The target is the regulatory protein RecX from Bacteroidales, possibly just one domain of it. Its site is mostly helical, mixing basic side chains such as Arg107, Arg139 and Arg157 with hydrophobic ones such as Ile100, Phe104 and Pro166.

Target sequence: MLSEHCLLFFRIFVDRTATKPMNAKKPITIEAALHRAAALCSRGEQAPADVHDKLMRWGLNAADAHQVVTRLRTENFLSDERFAVAFVRDKFRFNGWGRIKIAFMLRQKQLPAAVIDDALQQIDAEEYRTTLDRLLQSRVRSLAGRPDEAARASLLRFAAGRGFEPAVFYPAVDCALRQAGYGQSEE

The starting design, a 69-residue minibinder with two helices: QFNFDDIAQLFKLPLASARRGGNDPDDLEDLRQMRMLLRWMMRRRRENSGGGDNDDDDFDFFDFRRRRR

Folding the sequences together gives this model.
């Protein structure tokens, strides 16, 4: 699952940079494109926008690519909901991204907001906080010897840059600092 | 729960120095990521106040925030 999403993203980028003459191929028929795309979807969840782009790179015009995507949806090879859940799980568990960053990336794949919101709700609340705590504990070790205010600022920025929400990361950062010994003196 | 102003205020906090002087590369990378996300969120905020021609306004961080009880 994760490797397919990374490969699909990489292929889209590579194909755009290699659209120069290396990609002059005979046109594919709608039926051959449908079979190839269905096989791709069988190996892992795909974003419909990504499949649409692949179909056009294989030689279909936009109308035919849309027709193939519609067929794939009707036959349940494609699902916004399944893709969003798989993407959320992969990016949270393997990249340590918070909900804000995952949502941003799913919007770039043109998924509907309601689908994105429902998929993000499937992250277990305790697992979400535990993952952030682990990330912060790892980061705070690299801050040894820094003044308390600078260490706190670094952890807050780290959590925000990973796309975690302020309501989650403020308590988590304070906890990580206490566990690392910051703010223990009465001075 | 979620507030653009809370994220924007993090830019005002002091930067950690690298061991060899200058700004810490990790802080600079985190700032870059924060700036990217904040710019995207502020563009959607402006569009929701009536100016945009993009149909991305159905994504709402406040809706996402309201689901955290």
């Amino acid at each position: 699952m994760l490797s397919e999403h990374c490969l699909l993203f990489f292929r889209i980028f590579v194909d755009r940079t290699a659209t120069k003459p290396m990609n002059a191929k005979k046109p594919i028929t709608i039926e051959a494109a449908l079979h190839r795309a269905a096989a791709l979807c069988s190996r892992g969840e795909q974003a419909p926008a990504d499949v649409h782009d692949k179909l056009m790179r294989w030689g279909l015009n936009a109308a035919d690519a849309h027709q193939v995507v519609t067929r794939l949806r009707t036959e349940n090879f494609l699902s916004d909901e399944r893709f969003a859940v798989a993407f959320v799980r992969d990016k949270f568990r393997f990249n340590g991204w918070g909900r804000i960053k995952i949502a941003f990336m799913l919007r770039q794949k043109q998924l509907p907001a309601a689908v994105i919101d429902d998929a993000l709700q499937q992250i277990d609340a305790e697992e979400y906080r535990t993952t952030l705590d682990r990330l912060l504990q790892s980061r705070v070790r690299s801050l040894a010897g820094r003044p308390d205010e600078a260490a706190r600022a670094s952890l807050l920025r780290f959590a925000a840059g990973r796309g975690f929400e302020p309501a989650v990361f403020y308590p988590a950062v304070d906890c990580a600092l206490r566990q690392a010994g910051y703010g223990q003196s009465e001075e | 729960q979620f507030n653009f102003d809370d994220i924007a205020q993090l830019f005002k906090l002091p930067l950690a120095s690298a061991r060899r002087g200058g700004n810490d590369p990790d802080d600079l990378e985190d700032l870059r990521q924060m700036r990217m996300l904040l710019r995207w969120m502020m563009r959607r905020r402006r569009e929701n106040s009536g100016g945009g021609d993009n149909d991305d306004d159905d994504f709402d961080f406040f809706d996402f925030r309201r689901r955290r009880r």

All structures and outcomes here are computed predictions, with no measured affinities behind them. Each variant is compared with the template, meaning the best design so far.

The first variant combines p.Ile7Val, p.Asp30Leu and p.Arg67Leu, and it ranks far lower. In the template, Asp30 on helix 2 forms a salt bridge with target Arg139 and rests against Arg157 and Phe158, whereas Ile7 only grazes Pro166 and Arg67 has no steady partner. The variant has no reliable pose, but removing a carboxylate from this basic patch is a plausible cause.

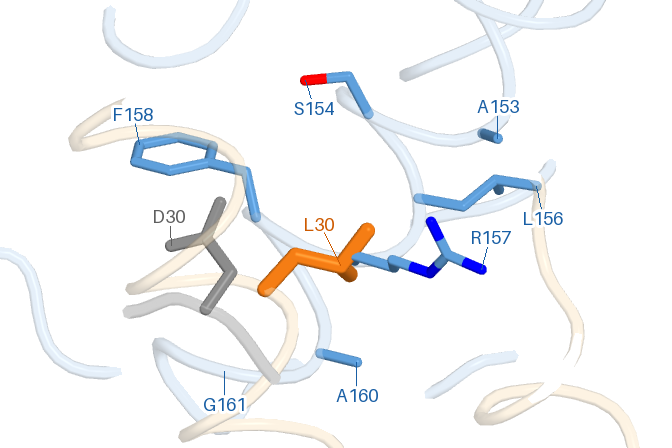
Close-up of p.Asp30Leu on the earlier pose near target Arg157 and Phe158, with the old side chain gray, the new one orange and target residues blue. In every panel, a dashed line is a polar contact in that particular model; the text follows the consensus of the predictions, so the two can differ.

With p.Asp56Asn and p.Phe64Asp, the ranking is essentially unchanged. Neither of these tail residues holds the target beforehand. Afterwards the pose shifts and Asn56 brushes target Gln108, apparently too lightly to matter.

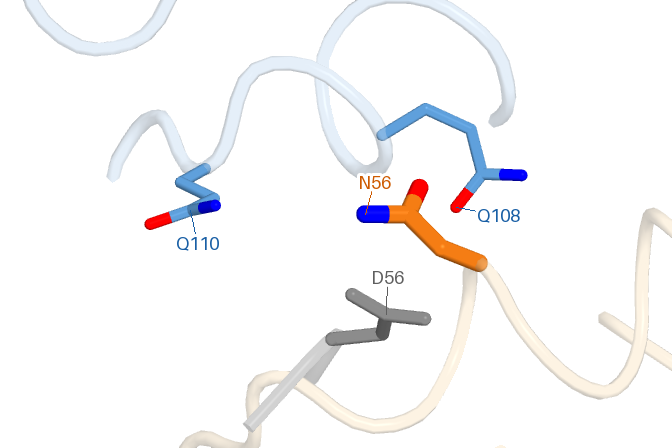
The p.Asp56Asn site near target Gln108 and Gln110, with the old binder laid onto the new pose.

The pair p.Asp27Pro and p.Phe64Leu is predicted to impair binding severely. Asp27 hydrogen-bonds to target Ser154 in the template, and the variant cannot be placed with confidence. Proline cannot make that side-chain bond and may distort helix 2, so it is a likelier culprit than the unengaged position 64.

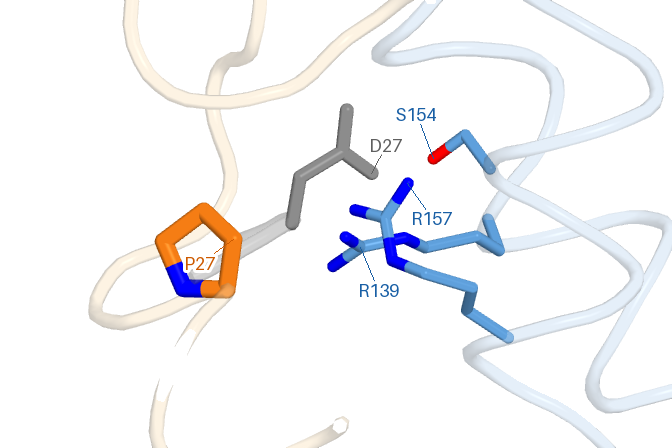
Here p.Asp27Pro appears with target Arg139, Ser154 and Arg157.

A variant carrying p.Phe2Ile and p.Leu37Met is plainly inferior by the score. Phe2, in the N-terminal loop, originally lies on target Ile100, and Leu37 on helix 2 lies against Lys101 and Phe104. Both replacements are hydrophobic, yet the pose becomes uncertain, which suggests that shape matters at one or both positions.

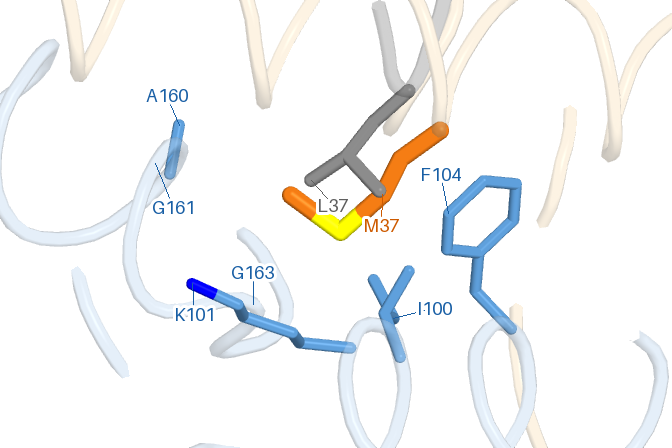
The p.Leu37Met site with target Ile100, Lys101 and Phe104.

Combining p.Asn3Ser, p.Asp6Pro and p.Asp58Tyr leaves the ranking about where it was. Positions 3 and 6 leave target Pro166, and the tail loses the Asp58 salt bridge to Arg107. In the shifted pose, binder Leu10 releases Leu156, Arg157 and Phe169, while Phe11 meets Pro166 and joins Lys12 in backbone hydrogen bonds to Tyr170. The gains may offset the losses.

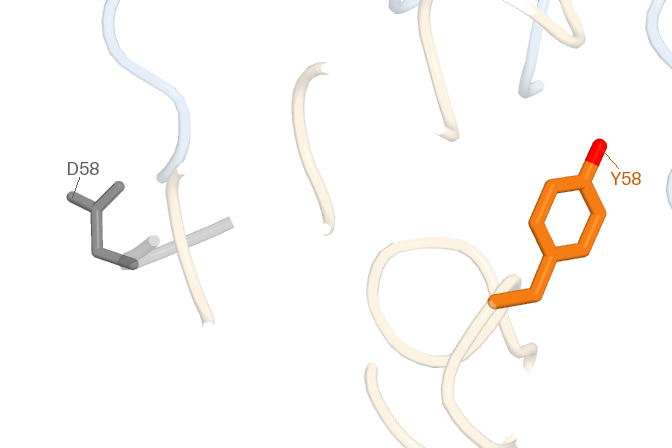
The p.Asp58Tyr site, with the old binder laid onto the new pose and no target residue close enough to draw.

Together, p.Asn23Tyr and p.Arg44Met are predicted to improve binding. Arg44 on helix 2 puts a positive charge beside target Arg107, whereas neutral Met44 just skims it. Binder Asp27 also gains a salt bridge to Arg146. Loop position 23 has no steady contact either way, so relief of repulsion is the simplest reading, though it is not isolated. Both edits enter the template.

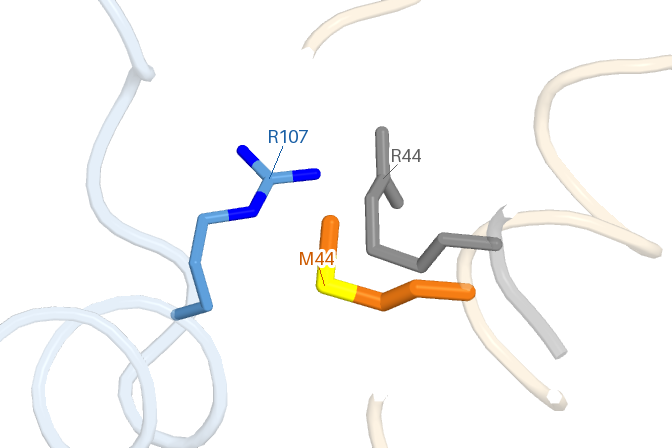
A view of p.Arg44Met beside target Arg107.

The edits p.Phe61Tyr and p.Phe64Gln make no appreciable difference to the score. In this template Phe61 rests on target Ala103 and Phe64 on Leu120. Both contacts vanish as the pose shifts, so these tail interactions seem dispensable.

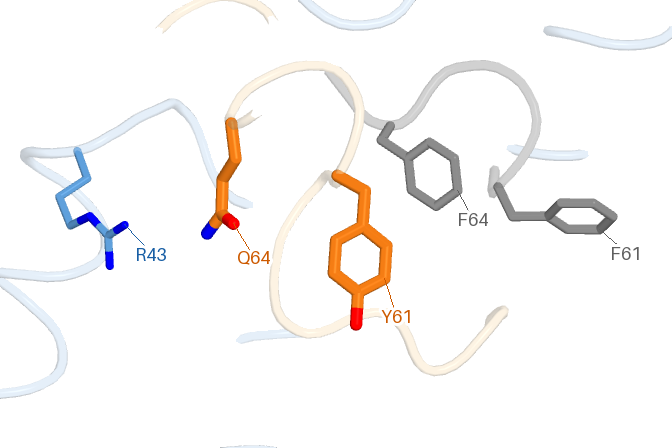
The p.Phe64Gln and p.Phe61Tyr sites with target Arg43, the old binder laid onto the new pose.

Pairing p.Asp30Glu with p.Met44Ala is predicted to destabilize the complex greatly. Glutamate keeps the charge that Asp30 offers target Arg139, yet no dependable pose emerges. Since Met44 hardly contacts Arg107, I suspect that the longer acid fits poorly beside Arg157 and Phe158, though the alanine could contribute.

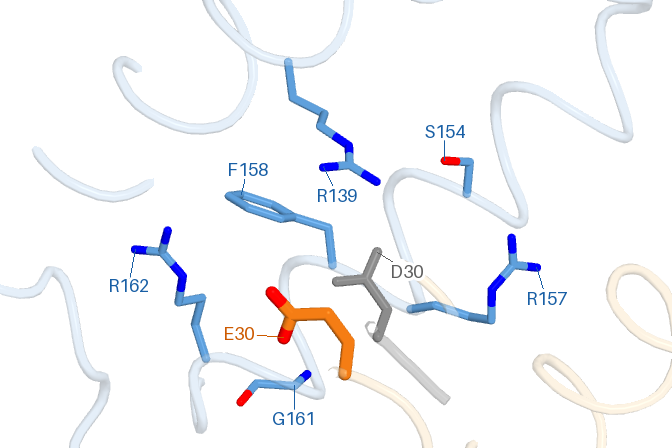
Shown is p.Asp30Glu among target Arg139, Arg157 and Phe158.

The combination of p.Pro14Lys, p.Asp30Phe and p.Leu31Thr ranks much lower. In the template, Pro14 on helix 1 touches target Glu149 and Ala153 and bonds to Arg157 through its backbone, while Leu31 leans on that arginine. The variant's placement is unresolved. It adds positive charge near Arg157, removes the acid facing Arg139 and shrinks a packing residue, any of which could hurt.

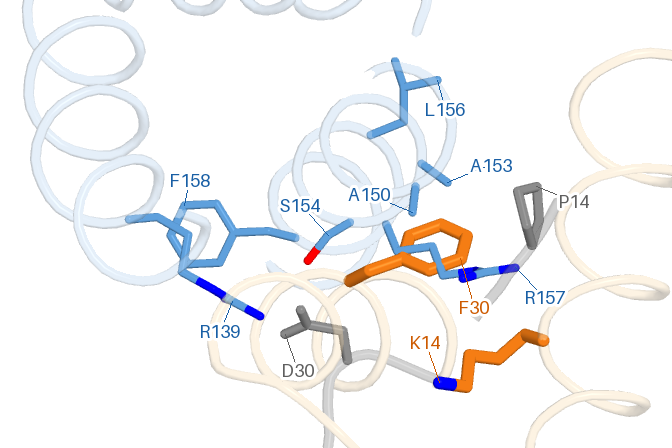
Both p.Asp30Phe and p.Pro14Lys on the earlier pose, near target Arg139, Ala153, Arg157 and Phe158.

The variant with p.Asp6Glu and p.Asp27Glu is superior by the score. Position 6 stays against target Pro166. Asp27, which had engaged Arg139, Arg146 and Ser154, gives way to a glutamate paired with Arg157. Elsewhere, binder Asn3 gains packing on Ile100 and Ile7 on Ala160. The longer acids may let the binder seat better, and both are carried forward.

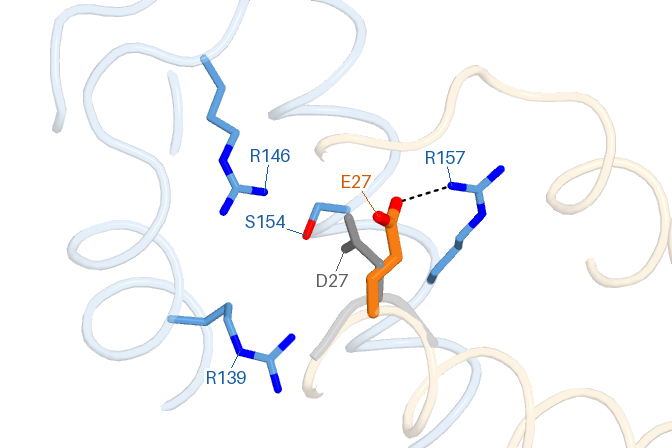
Position 27 in p.Asp27Glu, with target Arg139, Arg146, Ser154 and Arg157.

Introducing p.Leu10Pro, p.Phe11Met and p.Leu31Trp is predicted to diminish binding. Leu10 had covered target Leu156, Arg157 and Phe169, with a backbone bond to Arg157, and Pro10 keeps none of this. Met11 reaches Phe169, Trp31 lies more fully on Arg157, and Glu27 finds Arg146 and Ser154, but the shifted pose pulls Asn3 off Ile100 and Pro166, and Glu6 off Pro166. Proline may be disrupting helix 1.

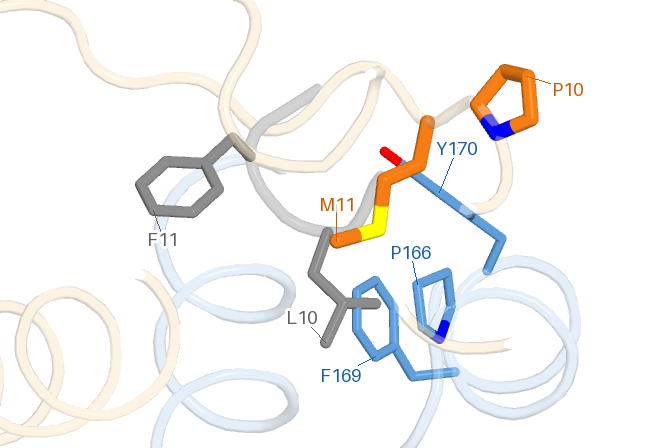
The p.Leu10Pro and p.Phe11Met sites near target Pro166, Phe169 and Tyr170, with the old binder laid onto the new pose.

With p.Asn3Phe and p.Trp40Gln, the design ranks level with the template. Phe3 keeps target Ile100 and Pro166 and adds Glu165. On helix 2, Trp40 had spanned Ala103, Phe104 and Arg107, while Gln40 retains only Phe104. Binder Met41 and Met44 move onto Phe104 as Met36 leaves it, and Ile7 loses Pro166, which looks like an even trade.

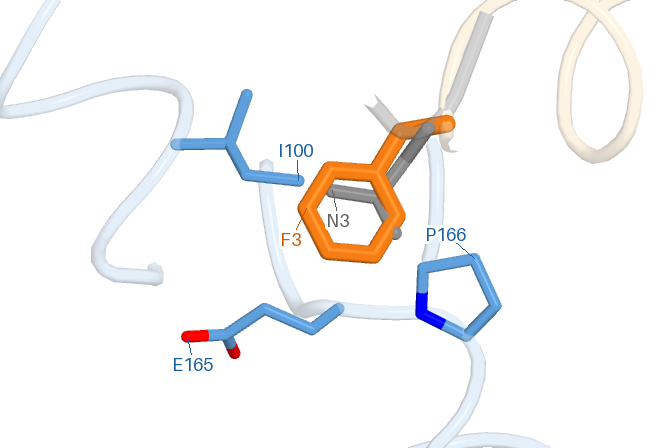
Target Ile100, Glu165 and Pro166 around p.Asn3Phe.

The edits p.Asp30Arg and p.Met36Asp prove far inferior by the score. One reverses the charge facing target Arg139, and the other puts an acid where methionine covered Phe104. No trustworthy pose remains, and either electrostatic repulsion or lost hydrophobic packing could be responsible.

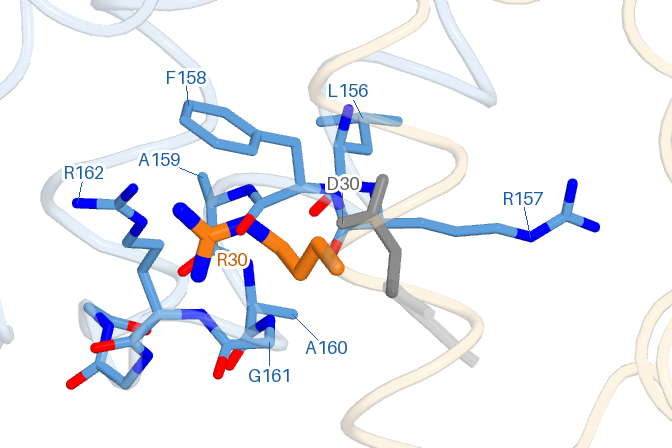
On the earlier pose, p.Asp30Arg is drawn with target Arg157, Phe158 and Gly161.

Taken together, p.Pro14Leu, p.Asp24Ser and p.Trp40Tyr are predicted to boost binding. Leu14 keeps the backbone bond to target Arg157 and adds packing on Leu156 and Phe169, a hydrophobic patch suited to leucine. Ser24 gives up the loop's salt bridge to Arg146, and Tyr40 holds Phe104 and Arg107 but not Ala103. As the pose shifts, binder Phe2 settles against Arg99, Ile100 and Leu120, while Asn3 and Glu6 lose their packing. Better hydrophobic contact may explain the gain, and all three edits join the template.

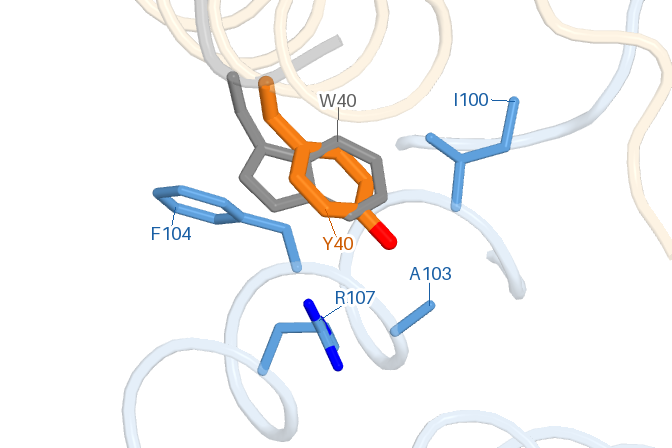
A close-up of p.Trp40Tyr with target Ala103, Phe104 and Arg107.

The variant bearing p.Gln1Met and p.Met36Ala ranks far lower. Gln1 only skims target Asp117 and Gln121, whereas Met1 lies against Arg99, Asp117 and Leu120. Ala36 still touches Phe104, with a much smaller side chain. In the shifted pose, binder Phe2 loses Arg99 and Leu120 and Ile7 loses Ile100, although Glu6 and Gln9 gain Pro166 and Leu10 gains Phe169. Met1 may displace Phe2, but the contacts do not fully explain so large a drop.

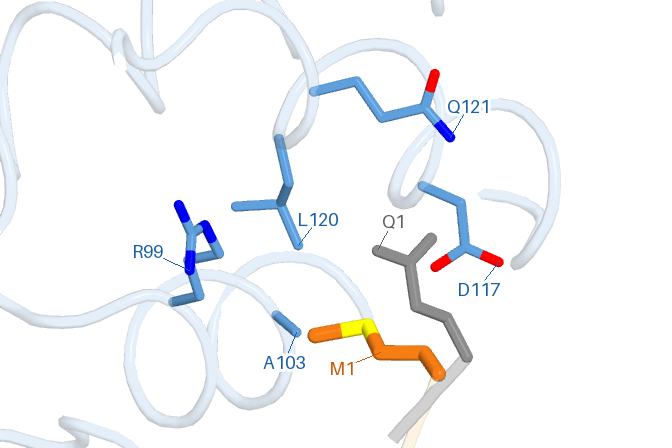
The p.Gln1Met site with target Arg99, Asp117, Leu120 and Gln121.

The best design overall carries p.Asp6Glu, p.Pro14Leu, p.Asn23Tyr, p.Asp24Ser, p.Asp27Glu, p.Trp40Tyr and p.Arg44Met. It ranks far higher than the start, with a confidently predicted interface.

Final sequence: QFNFDEIAQLFKLLLASARRGGYSPDELEDLRQMRMLLRYMMRMRRENSGGGDNDDDDFDFFDFRRRRR

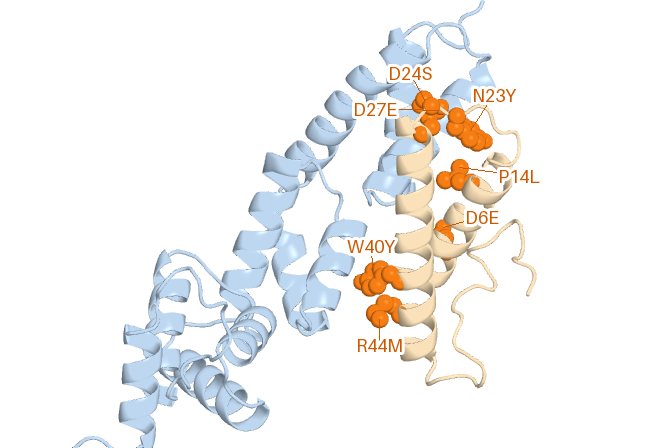
The whole final complex, target pale blue and binder pale orange, with side chains that differ from the start as orange spheres.

For this target, the predictions favor acids on helix 2 facing the arginines: binder Asp30 at Arg139, Glu27 at Arg146 and Ser154, and Glu47 at Arg107. Every variant that replaces Asp30 falls sharply, even with glutamate, though each carries other edits too. The same helix offers Met34 to target Arg157 and Ala160, a polar Gln33 to Lys101, and the substantial side chains of Met36, Leu37 and Tyr40 to Phe104.

Toward the N-terminus, the models favor hydrophobic residues: binder Phe2 and Ile7 on target Ile100, Leu10 on Pro166, and Leu14 on Leu156 and Phe169, with backbone bonds from Leu14 and Ser17 to Arg157. The tail positions around 56 to 64 appear fairly permissive. With the caveat that no edit is tested alone, the predictions argue against positive charge facing Arg107 or Arg139, proline at binder position 10 or 27, and a small or acidic residue at 36.